Q: What surface of the target does this antibody cover?

A: A mostly helical patch, with adjoining loops, on the RNase III domain of Ribonuclease 3 from Rickettsia felis. It mixes aromatic and aliphatic side chains with polar and charged ones.

Q: The target sequence is: FEKLEKLLGYSFKNKELLIEALSHPSLRQHHEYKDDKDYERLEFLGDAVLNLVVTEILFKNFANYNEGNLAKIRSYLVCKETICVVGTKLTLKDYIIMTHGEEVAGGRDNPNNIENATEALIAAIYLDSN

The starting antibody Fv is: VH: QVQLQESGPGLVKPSETLSLTCTVSGFSIDGYLWHWVRQAPGKGLEWLGVILAEGRAFYNTPFTSRLTISVDTSKNQFSLKLSSVTAADTAVYYCAREDNYYLDHWGQGTLVTVSS VL: EIVLTQSPDFQSVTPKEKVTITCRASQSVDNLLHWYQQKPDQSPKLLIKHVSSPASGIPSRFSGSGSGTDFTLTINSLEAEDAATYYCQQSKGRRWTFGQGTKLEIK

Predicted starting complex, target first:
């Protein structure tokens, strides 16, 4: 994970958050007897964190835009396609942890998996950095 | 009063790049979103894409490989480039301003003909 | 893609009559449905925004109604200058779409 941390410009204090953010839900279907977390709860938090951070940036730096135009700009900045582009630039598909069945089904190239892991990673950084 | 004016060549050869500029006067390009819309002769309106004043653009799906929209805030202008044109790209091209999810100001439109 | 289907495509209308144009969306667009008027050889002009709010300077004979997927533009007493093509447009999706247009002519 050192290469990914370099791309992020952030080194995790709690590496378990990073692993959780990269853990695809397919892992839970095949888990034996360990407490294995997947990224779904982090994704839920990451959506809120992303919206908050983007909204704050727009509020502070785009003072001449009305609320309707700010909401429109935010929708473009936080859409699934935009998030997937960010995750692709970070090469996240190579770091997502999934079952062999999900991998054979094309899970590493699935835009939804890349997007979800990206949002989960945002939440992991938020929690780890406080 | 806000005015939008399209400019550029009215005739473009097949396989070449269509290039248009919209000049915005009477108002700053900041604070609004800026669109390109076209209309083939005798046909309806077709949305091409939108650009933010900070330079981020979003394109209609059929055009993502051929269309580039750009902005020059220092000139109060935004531009369209459509590559690899065919006769199907012959249309009147409109620039337009978005405020609060609708297009409140439109340019007069410029006809671009794709012909040999 | 959100498809907008207008009805009718064309209508020849007597002055002073009430005209109704419908727009049906393939999925809900909330209140993000707008109407434009395009007179011959002119640019489109915003007519009704957000379903029912007239743009500045629009005569009171124009009104809009509807919700979700079914929308209506009404001209309560048609005038000669209302001969034009009318378009609905949705801005709910990231990819904007227009209806195919409704052309009104005067008998």
């Amino acid at each position: 994970f050192e290469k990914l941390e370099k791309l992020l410009g952030y080194s995790f204090k709690n590496k378990e958050l990073l692993i959780e953010a990269l853990s695809h839900p397919s892992l839970r279907q095949h888990h034996e007897y360990k407490d294995d977390k997947d990224y779904e709860r982090l994704e839920f938090l990451g959506d809120a964190v992303l919206n908050l951070v983007v909204t704050e940036i727009l509020f502070k730096n785009f003072a001449n835009y009305n609320e309707g135009n700010l909401a429109k700009i935010r929708s473009y900045l936080v859409c699934k396609e935009t998030i997937c582009v960010v995750g692709t630039k970070l090469t996240l598909k190579d770091y997502i942890i999934m079952t062999h069945g999900e991998e054979v089904a094309g899970g590493r190239d699935n835009p939804n998996n890349i997007e979800n892991a990206t949002e989960a990673l945002i939440a992991a950084i938020y929690l780890d950095s406080n | 009063q806000v005015q939008l004016q399209e400019s550029g060549p009215g005739l473009v050869k097949p396989s070449e790049t269509l290039s248009l500029t919209c000049t915005v006067s009477g108002f700053s390009i900041d604070g609004y979103l800026w669109h390109w819309v076209r209309q083939a002769p005798g046909k309806g309106l077709e949305w091409l894409g939108v650009i933010l004043a900070e330079g981020r653009a979003f394109y209609n799906t059929p055009f993502t490989s051929r269309l580039t929209i750009s902005v020059d805030t220092s000139k109060n202008q935004f531009s369209l480039k459509l590559s690899s044109v065919t006769a199907a790209d012959t249309a009147v091209y409109y620039c337009a301003r978005e405020d609060n999810y609708y297009l409140d100001h439109w340019g007069q439109g410029t006809l671009v003909t794709v012909s040999s | 893609e959100i498809v907008l289907t207008q009805s009718p495509d064309f209508q020849s209308v007597t002055p002073k009559e009430k005209v109704t144009i419908t727009c049906r969306a393939s999925q809900s667009v909330d209140n993000l449905l707008h109407w434009y008027q395009q007179k011959p050889d002119q640019s489109p002009k915003l007519l009704i925004k957000h379903v029912s709010s007239p743009a500045s300077g629009i005569p009171s004979r124009f009104s809009g109604s509807g919700s979700g997927t079914d929308f209506t533009l009404t001209i309560n007493s048609l005038e000669a200058e209302d001969a034009a093509t009318y378009y609905c447009q949705q801005s709910k999706g990231r990819r904007w779409t227009f209806g195919q247009g409704t052309k009104l002519e005067i008998k």

How should I read the results for its variants?

A: All structures and binding effects here are computed, and it would take experiments to confirm them. Each step is compared with the baseline, the best design up to that point. Residues are numbered sequentially along each chain, not by an antibody scheme.

Q: What does heavy-chain V50L, in CDR-H2, do?

A: It is predicted to impair binding. Leucine adds a carbon and moves the branch away from the backbone, but neither version can be placed reliably on the target, so contacts cannot explain the loss. The start remains the baseline.

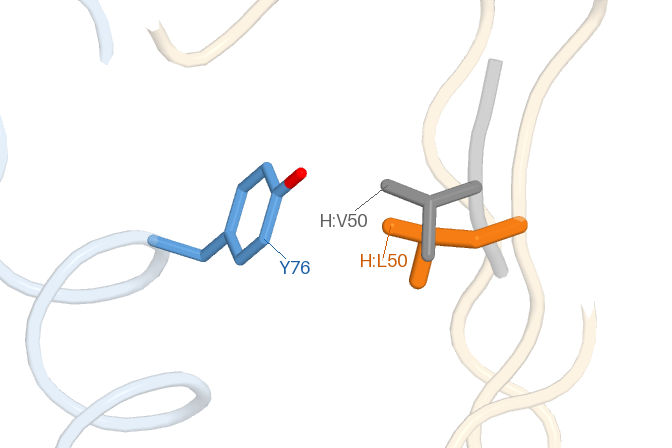
Heavy-chain V50L is shown with the old side chain in gray, the new one in orange and target Y76 in blue. Each close-up shows one of several predicted models, with close polar atoms joined by dashes; only those that persist from model to model count as bonds in the text.

Q: And the opposite exchange nearby, heavy-chain L52V?

A: It ranks lower, so L52 stays. The side chain becomes shorter, but the binding geometry is uncertain both before and after, leaving the cause open.

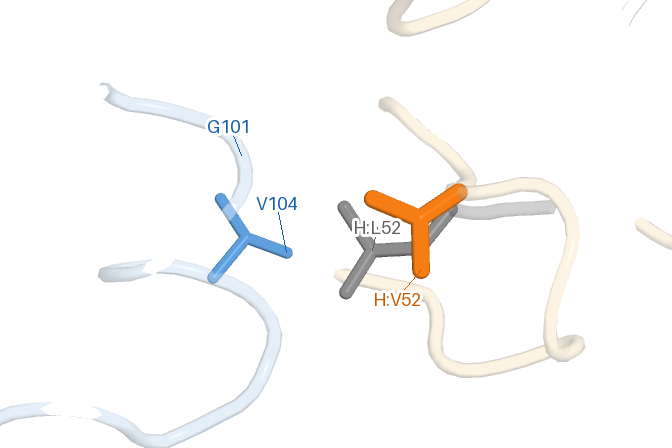
Heavy-chain L52V is shown with target G101 and V104, the old binder overlaid on the new pose.

Q: What about heavy-chain E54Q, in the same loop?

A: Predicted binding is stronger, and this becomes the baseline. The antibody now takes a defined position, with heavy-chain Q54 resting against target F62 and Y65 and hydrogen bonding to Y65. Glutamine keeps glutamate's length but is neutral and can donate hydrogen bonds, which probably suits this aromatic surface better than a negative charge.

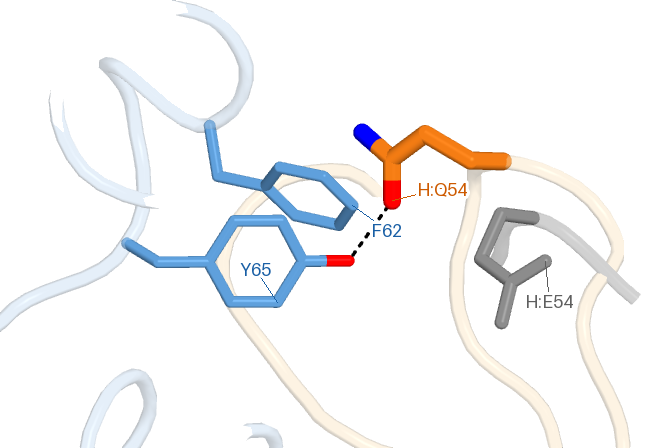
Heavy-chain E54Q is shown with target F62 and Y65.

Q: How do light-chain R94N and R95K, in CDR-L3, fare together?

A: The pair scores above the baseline, and both are kept. Light-chain R94 lies against target Y76 and C79, whereas N94 touches just Y76 and adds a backbone hydrogen bond to it. Light-chain G93 also gains a backbone hydrogen bond to target K72. Neither residue at light-chain 95 has a lasting contact. The loop may sit better, but neither replacement can be credited alone.

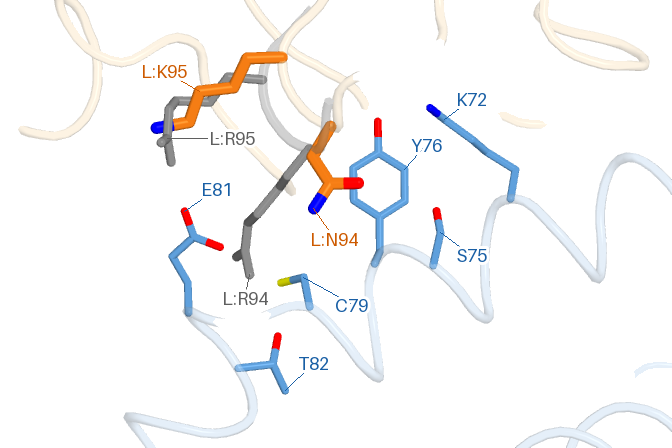
Light-chain R94N and R95K are shown with target residues including K72, Y76 and C79.

Q: What happens with heavy-chain L33Y plus light-chain N94F?

A: The modelled interaction gets much weaker, and neither is kept. In the baseline, heavy-chain L33 of CDR-H1 nestles against target N69, K72 and I73, while light-chain N94 holds target Y76. The variant has no dependable placement. One or both rings may be too bulky for these sites, but their effects cannot be separated.

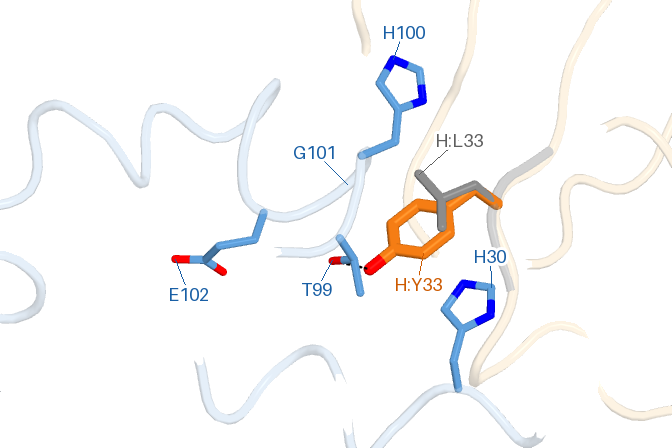
Heavy-chain L33Y is shown with target H30 and T99 to E102, the old binder overlaid on the new pose.

Q: And smaller side chains, heavy-chain F58V with light-chain N94S?

A: This step ranks lower and is dropped. Both original residues contact target Y76. Afterwards the antibody sits differently, with heavy-chain V58 only grazing target V104 and light-chain S94 making no consistent contact. Trimming two partners of target Y76 plausibly loosens an anchor, though either replacement could be responsible.

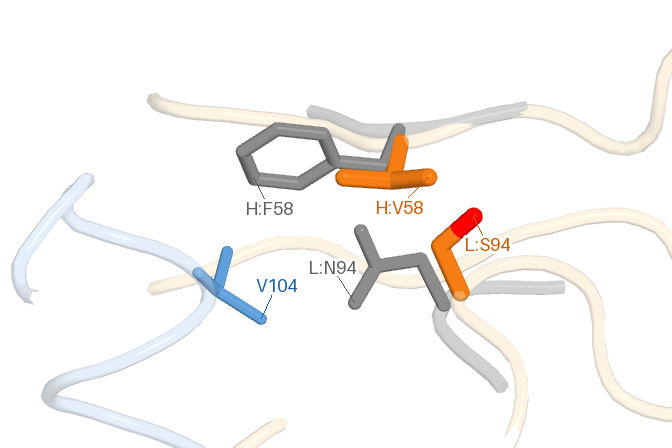
Light-chain N94S and heavy-chain F58V are shown with target V104, the old binder overlaid on the new pose.

Q: What comes of removing two charges, with heavy-chain R56L and E98S?

A: Predicted binding is about the same, so the baseline stands. Heavy-chain 56 trades a hydrogen bond to target T82 for contact with target F62. In CDR-H3, E98 only brushes target N69 and K72, and S98 brushes N69. Elsewhere, heavy-chain Y32 gains a backbone hydrogen bond to target Y65, heavy-chain L33 shifts from target N69 to Y65, and heavy-chain W47 meets target Y76. The gains and losses may cancel.

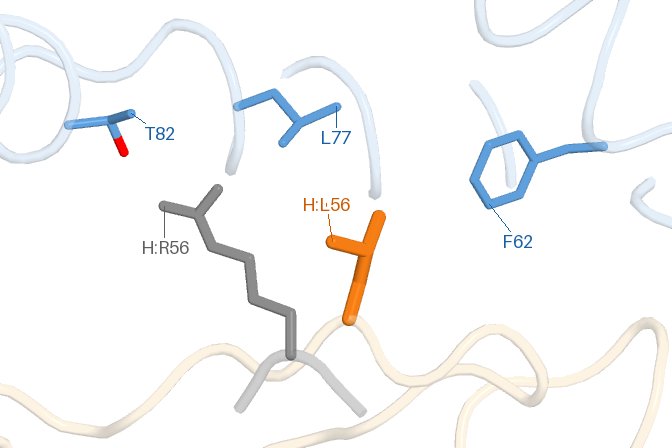
Heavy-chain R56L is shown with target F62, L77 and T82.

Q: How does heavy-chain L52V do on the present baseline?

A: It scores below it, and L52 again stays. Leucine contacts target I73, while valine contacts both I73 and Y76. Around it, heavy-chain D30 gives up its hydrogen bond to target N64 for contacts with F62 and Y65, and heavy-chain Y32 settles against target Y65. Heavy-chain L33 loses target N69, and heavy-chain Q54 loses target F62. The rearrangement seems to cost more than the added contacts return.

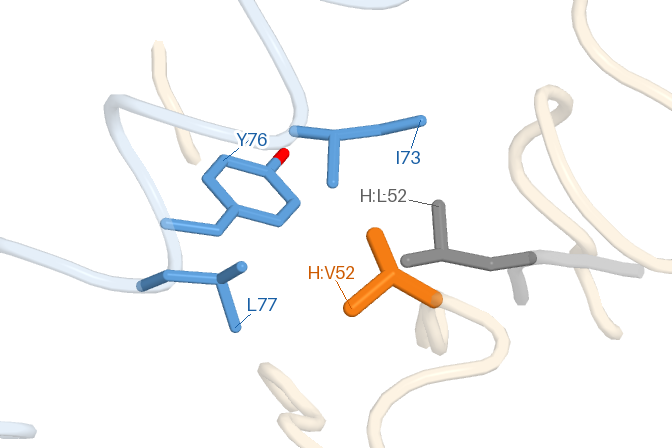
Heavy-chain L52V is shown with target I73, Y76 and L77.

Q: What does heavy-chain N100Q do in CDR-H3?

A: It is predicted to impair binding severely and is discarded. Heavy-chain N100 has a backbone hydrogen bond to target N69, but with glutamine the complex has no trustworthy arrangement. The amide is the same, so the extra methylene may crowd the site or alter the loop's shape.

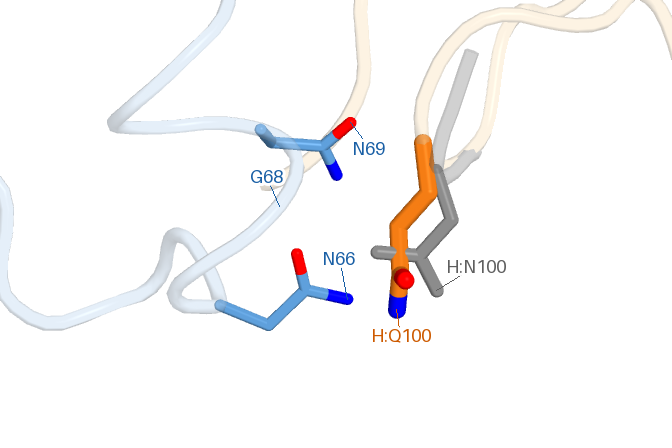
Heavy-chain N100Q is shown with target N66, G68 and N69.

Q: And heavy-chain N100D?

A: It ranks about level with the baseline, which keeps N100. The backbone hydrogen bond to target N69 survives, and heavy-chain G31 gains one to target Y65. Aspartate is close to asparagine in shape, which suggests that length matters more than charge here.

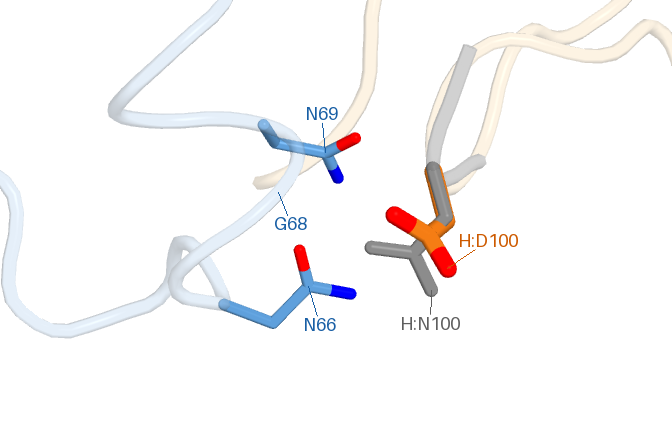
Heavy-chain N100D is shown with target N66, G68 and N69.

Q: What about heavy-chain Q54W?

A: The modelled interaction is essentially unchanged, and Q54 stays. In this baseline the glutamine leans on target F62. Tryptophan reaches target I73 as well, and heavy-chain G31 gains a backbone hydrogen bond to target Y65. There appears to be room for a large neutral ring, but no clear reward.

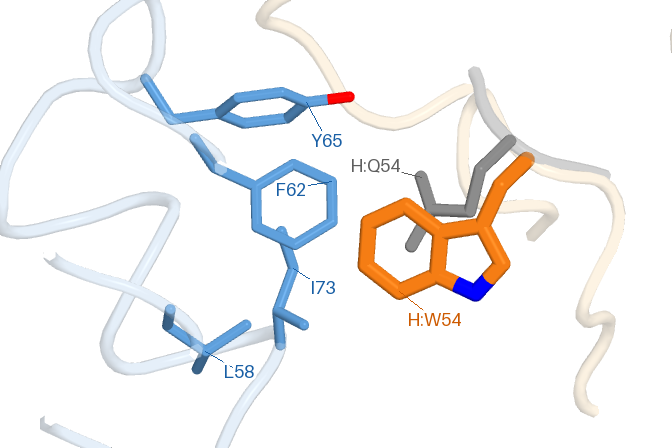
Heavy-chain Q54W is shown with target L58, F62, Y65 and I73.

Q: How do heavy-chain Y32F and Q54E fare with light-chain N94R?

A: Predicted binding is far weaker, and all three are dropped. Beforehand, heavy-chain Y32 skims target Y65 and N69, heavy-chain Q54 meets target F62, and light-chain N94 holds target Y76. Afterwards the antibody's position is unresolved. Glutamate is a reasonable suspect, since E54Q alone ranks higher, but this step does not isolate it.

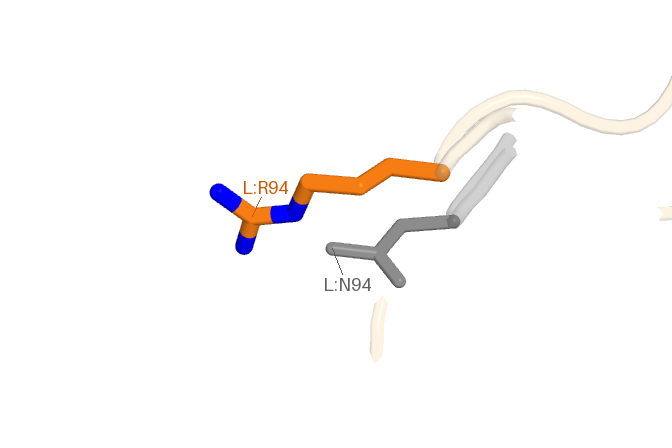
Light-chain N94R is shown with the old binder overlaid on the new pose and no target residue near enough to draw.

Q: What does light-chain W96T do in CDR-L3?

A: It is predicted to improve binding and becomes the baseline. The tryptophan lies against target K72, whereas threonine makes no persistent contact. Light-chain G93 loses its backbone hydrogen bond to target K72, but heavy-chain E98 now forms a salt bridge with that lysine, and heavy-chain Y32 gains a backbone hydrogen bond to target Y65. Removing the ring may free the lysine to reach a charged partner.

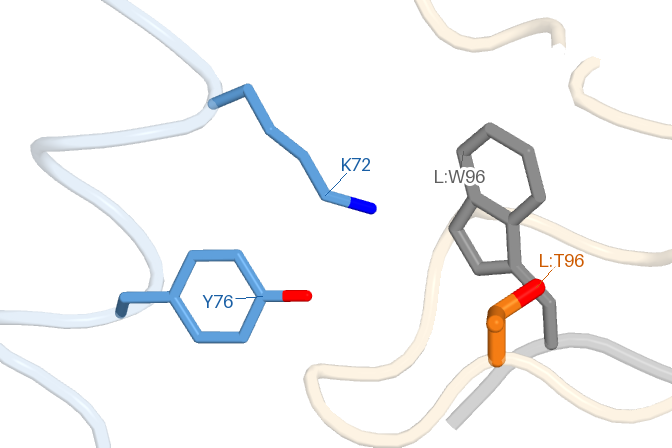
Light-chain W96T is shown with target K72 and Y76.

Q: And heavy-chain R56L and D99N together with light-chain N94R?

A: The combination ranks higher, and all three are kept. Light-chain R94 retains the backbone hydrogen bond to target Y76 and the contacts N94 now has with target Y76 and C79. It also reaches target E81, whose negative charge may suit it. Heavy-chain 56 only grazes target L77 either way, and heavy-chain 99 keeps its hydrogen bonds to target N66 and N69. Heavy-chain N100 gains a hydrogen bond to target N66, while heavy-chain Y32 loses its bond to target Y65 and heavy-chain L33 leaves target I73. No single replacement can claim the gain.

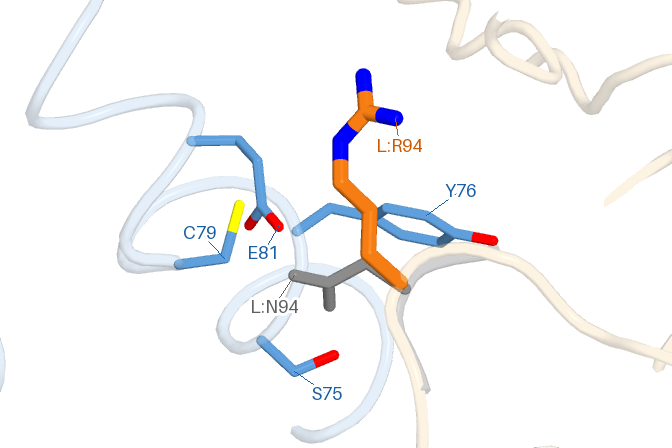
Light-chain N94R is shown with target S75, Y76, C79 and E81.

Q: Which design ranks highest overall?

A: That one, which scores far above the start, with moderate confidence in its predicted interface. It carries heavy-chain E54Q, R56L and D99N and light-chain R95K and W96T, with light-chain 94 back at arginine.

Its sequence is: VH: QVQLQESGPGLVKPSETLSLTCTVSGFSIDGYLWHWVRQAPGKGLEWLGVILAQGLAFYNTPFTSRLTISVDTSKNQFSLKLSSVTAADTAVYYCARENNYYLDHWGQGTLVTVSS VL: EIVLTQSPDFQSVTPKEKVTITCRASQSVDNLLHWYQQKPDQSPKLLIKHVSSPASGIPSRFSGSGSGTDFTLTINSLEAEDAATYYCQQSKGRKTTFGQGTKLEIK

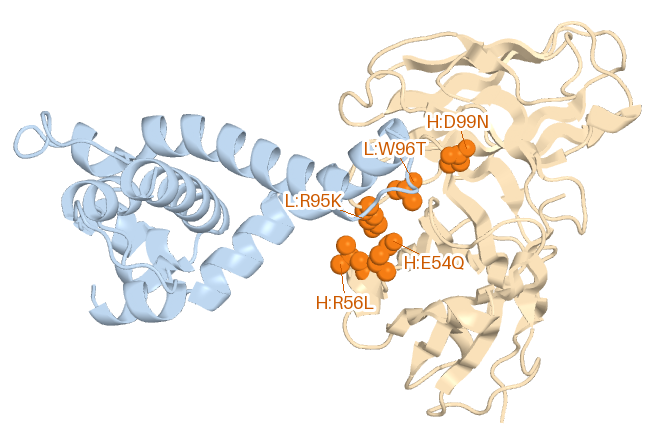
The whole complex is shown with the target in pale blue, the binder in pale orange and side chains that differ from the start as orange spheres.

Q: So what does this target want from a binder?

A: The predictions favor a neutral residue at heavy-chain 54 against target F62 and Y65, with glutamine and tryptophan ranking alike. Target I73 and Y76 take hydrophobic cover from heavy-chain V50, L52 and F58. Light-chain 94 adds a backbone hydrogen bond to target Y76, which both asparagine and arginine can supply.

The polar part takes short hydrogen-bonding residues: heavy-chain D30 for target N64, and heavy-chain N99 and N100 for target N66 and N69. Target K72 pairs with acidic heavy-chain E98, flanked by heavy-chain L33 and Y101 and light-chain S91, and small threonine is preferred to tryptophan at light-chain 96.

In the heavy chain, the predictions argue against glutamate at 54, lengthening 100 to glutamine, shortening 52 to valine and, on less certain structural grounds, leucine at 50. They also disfavor aromatic rings at heavy-chain 33 and light-chain 94 together, and shrinking heavy-chain 58 and light-chain 94 together, though those warnings apply only to the pairs.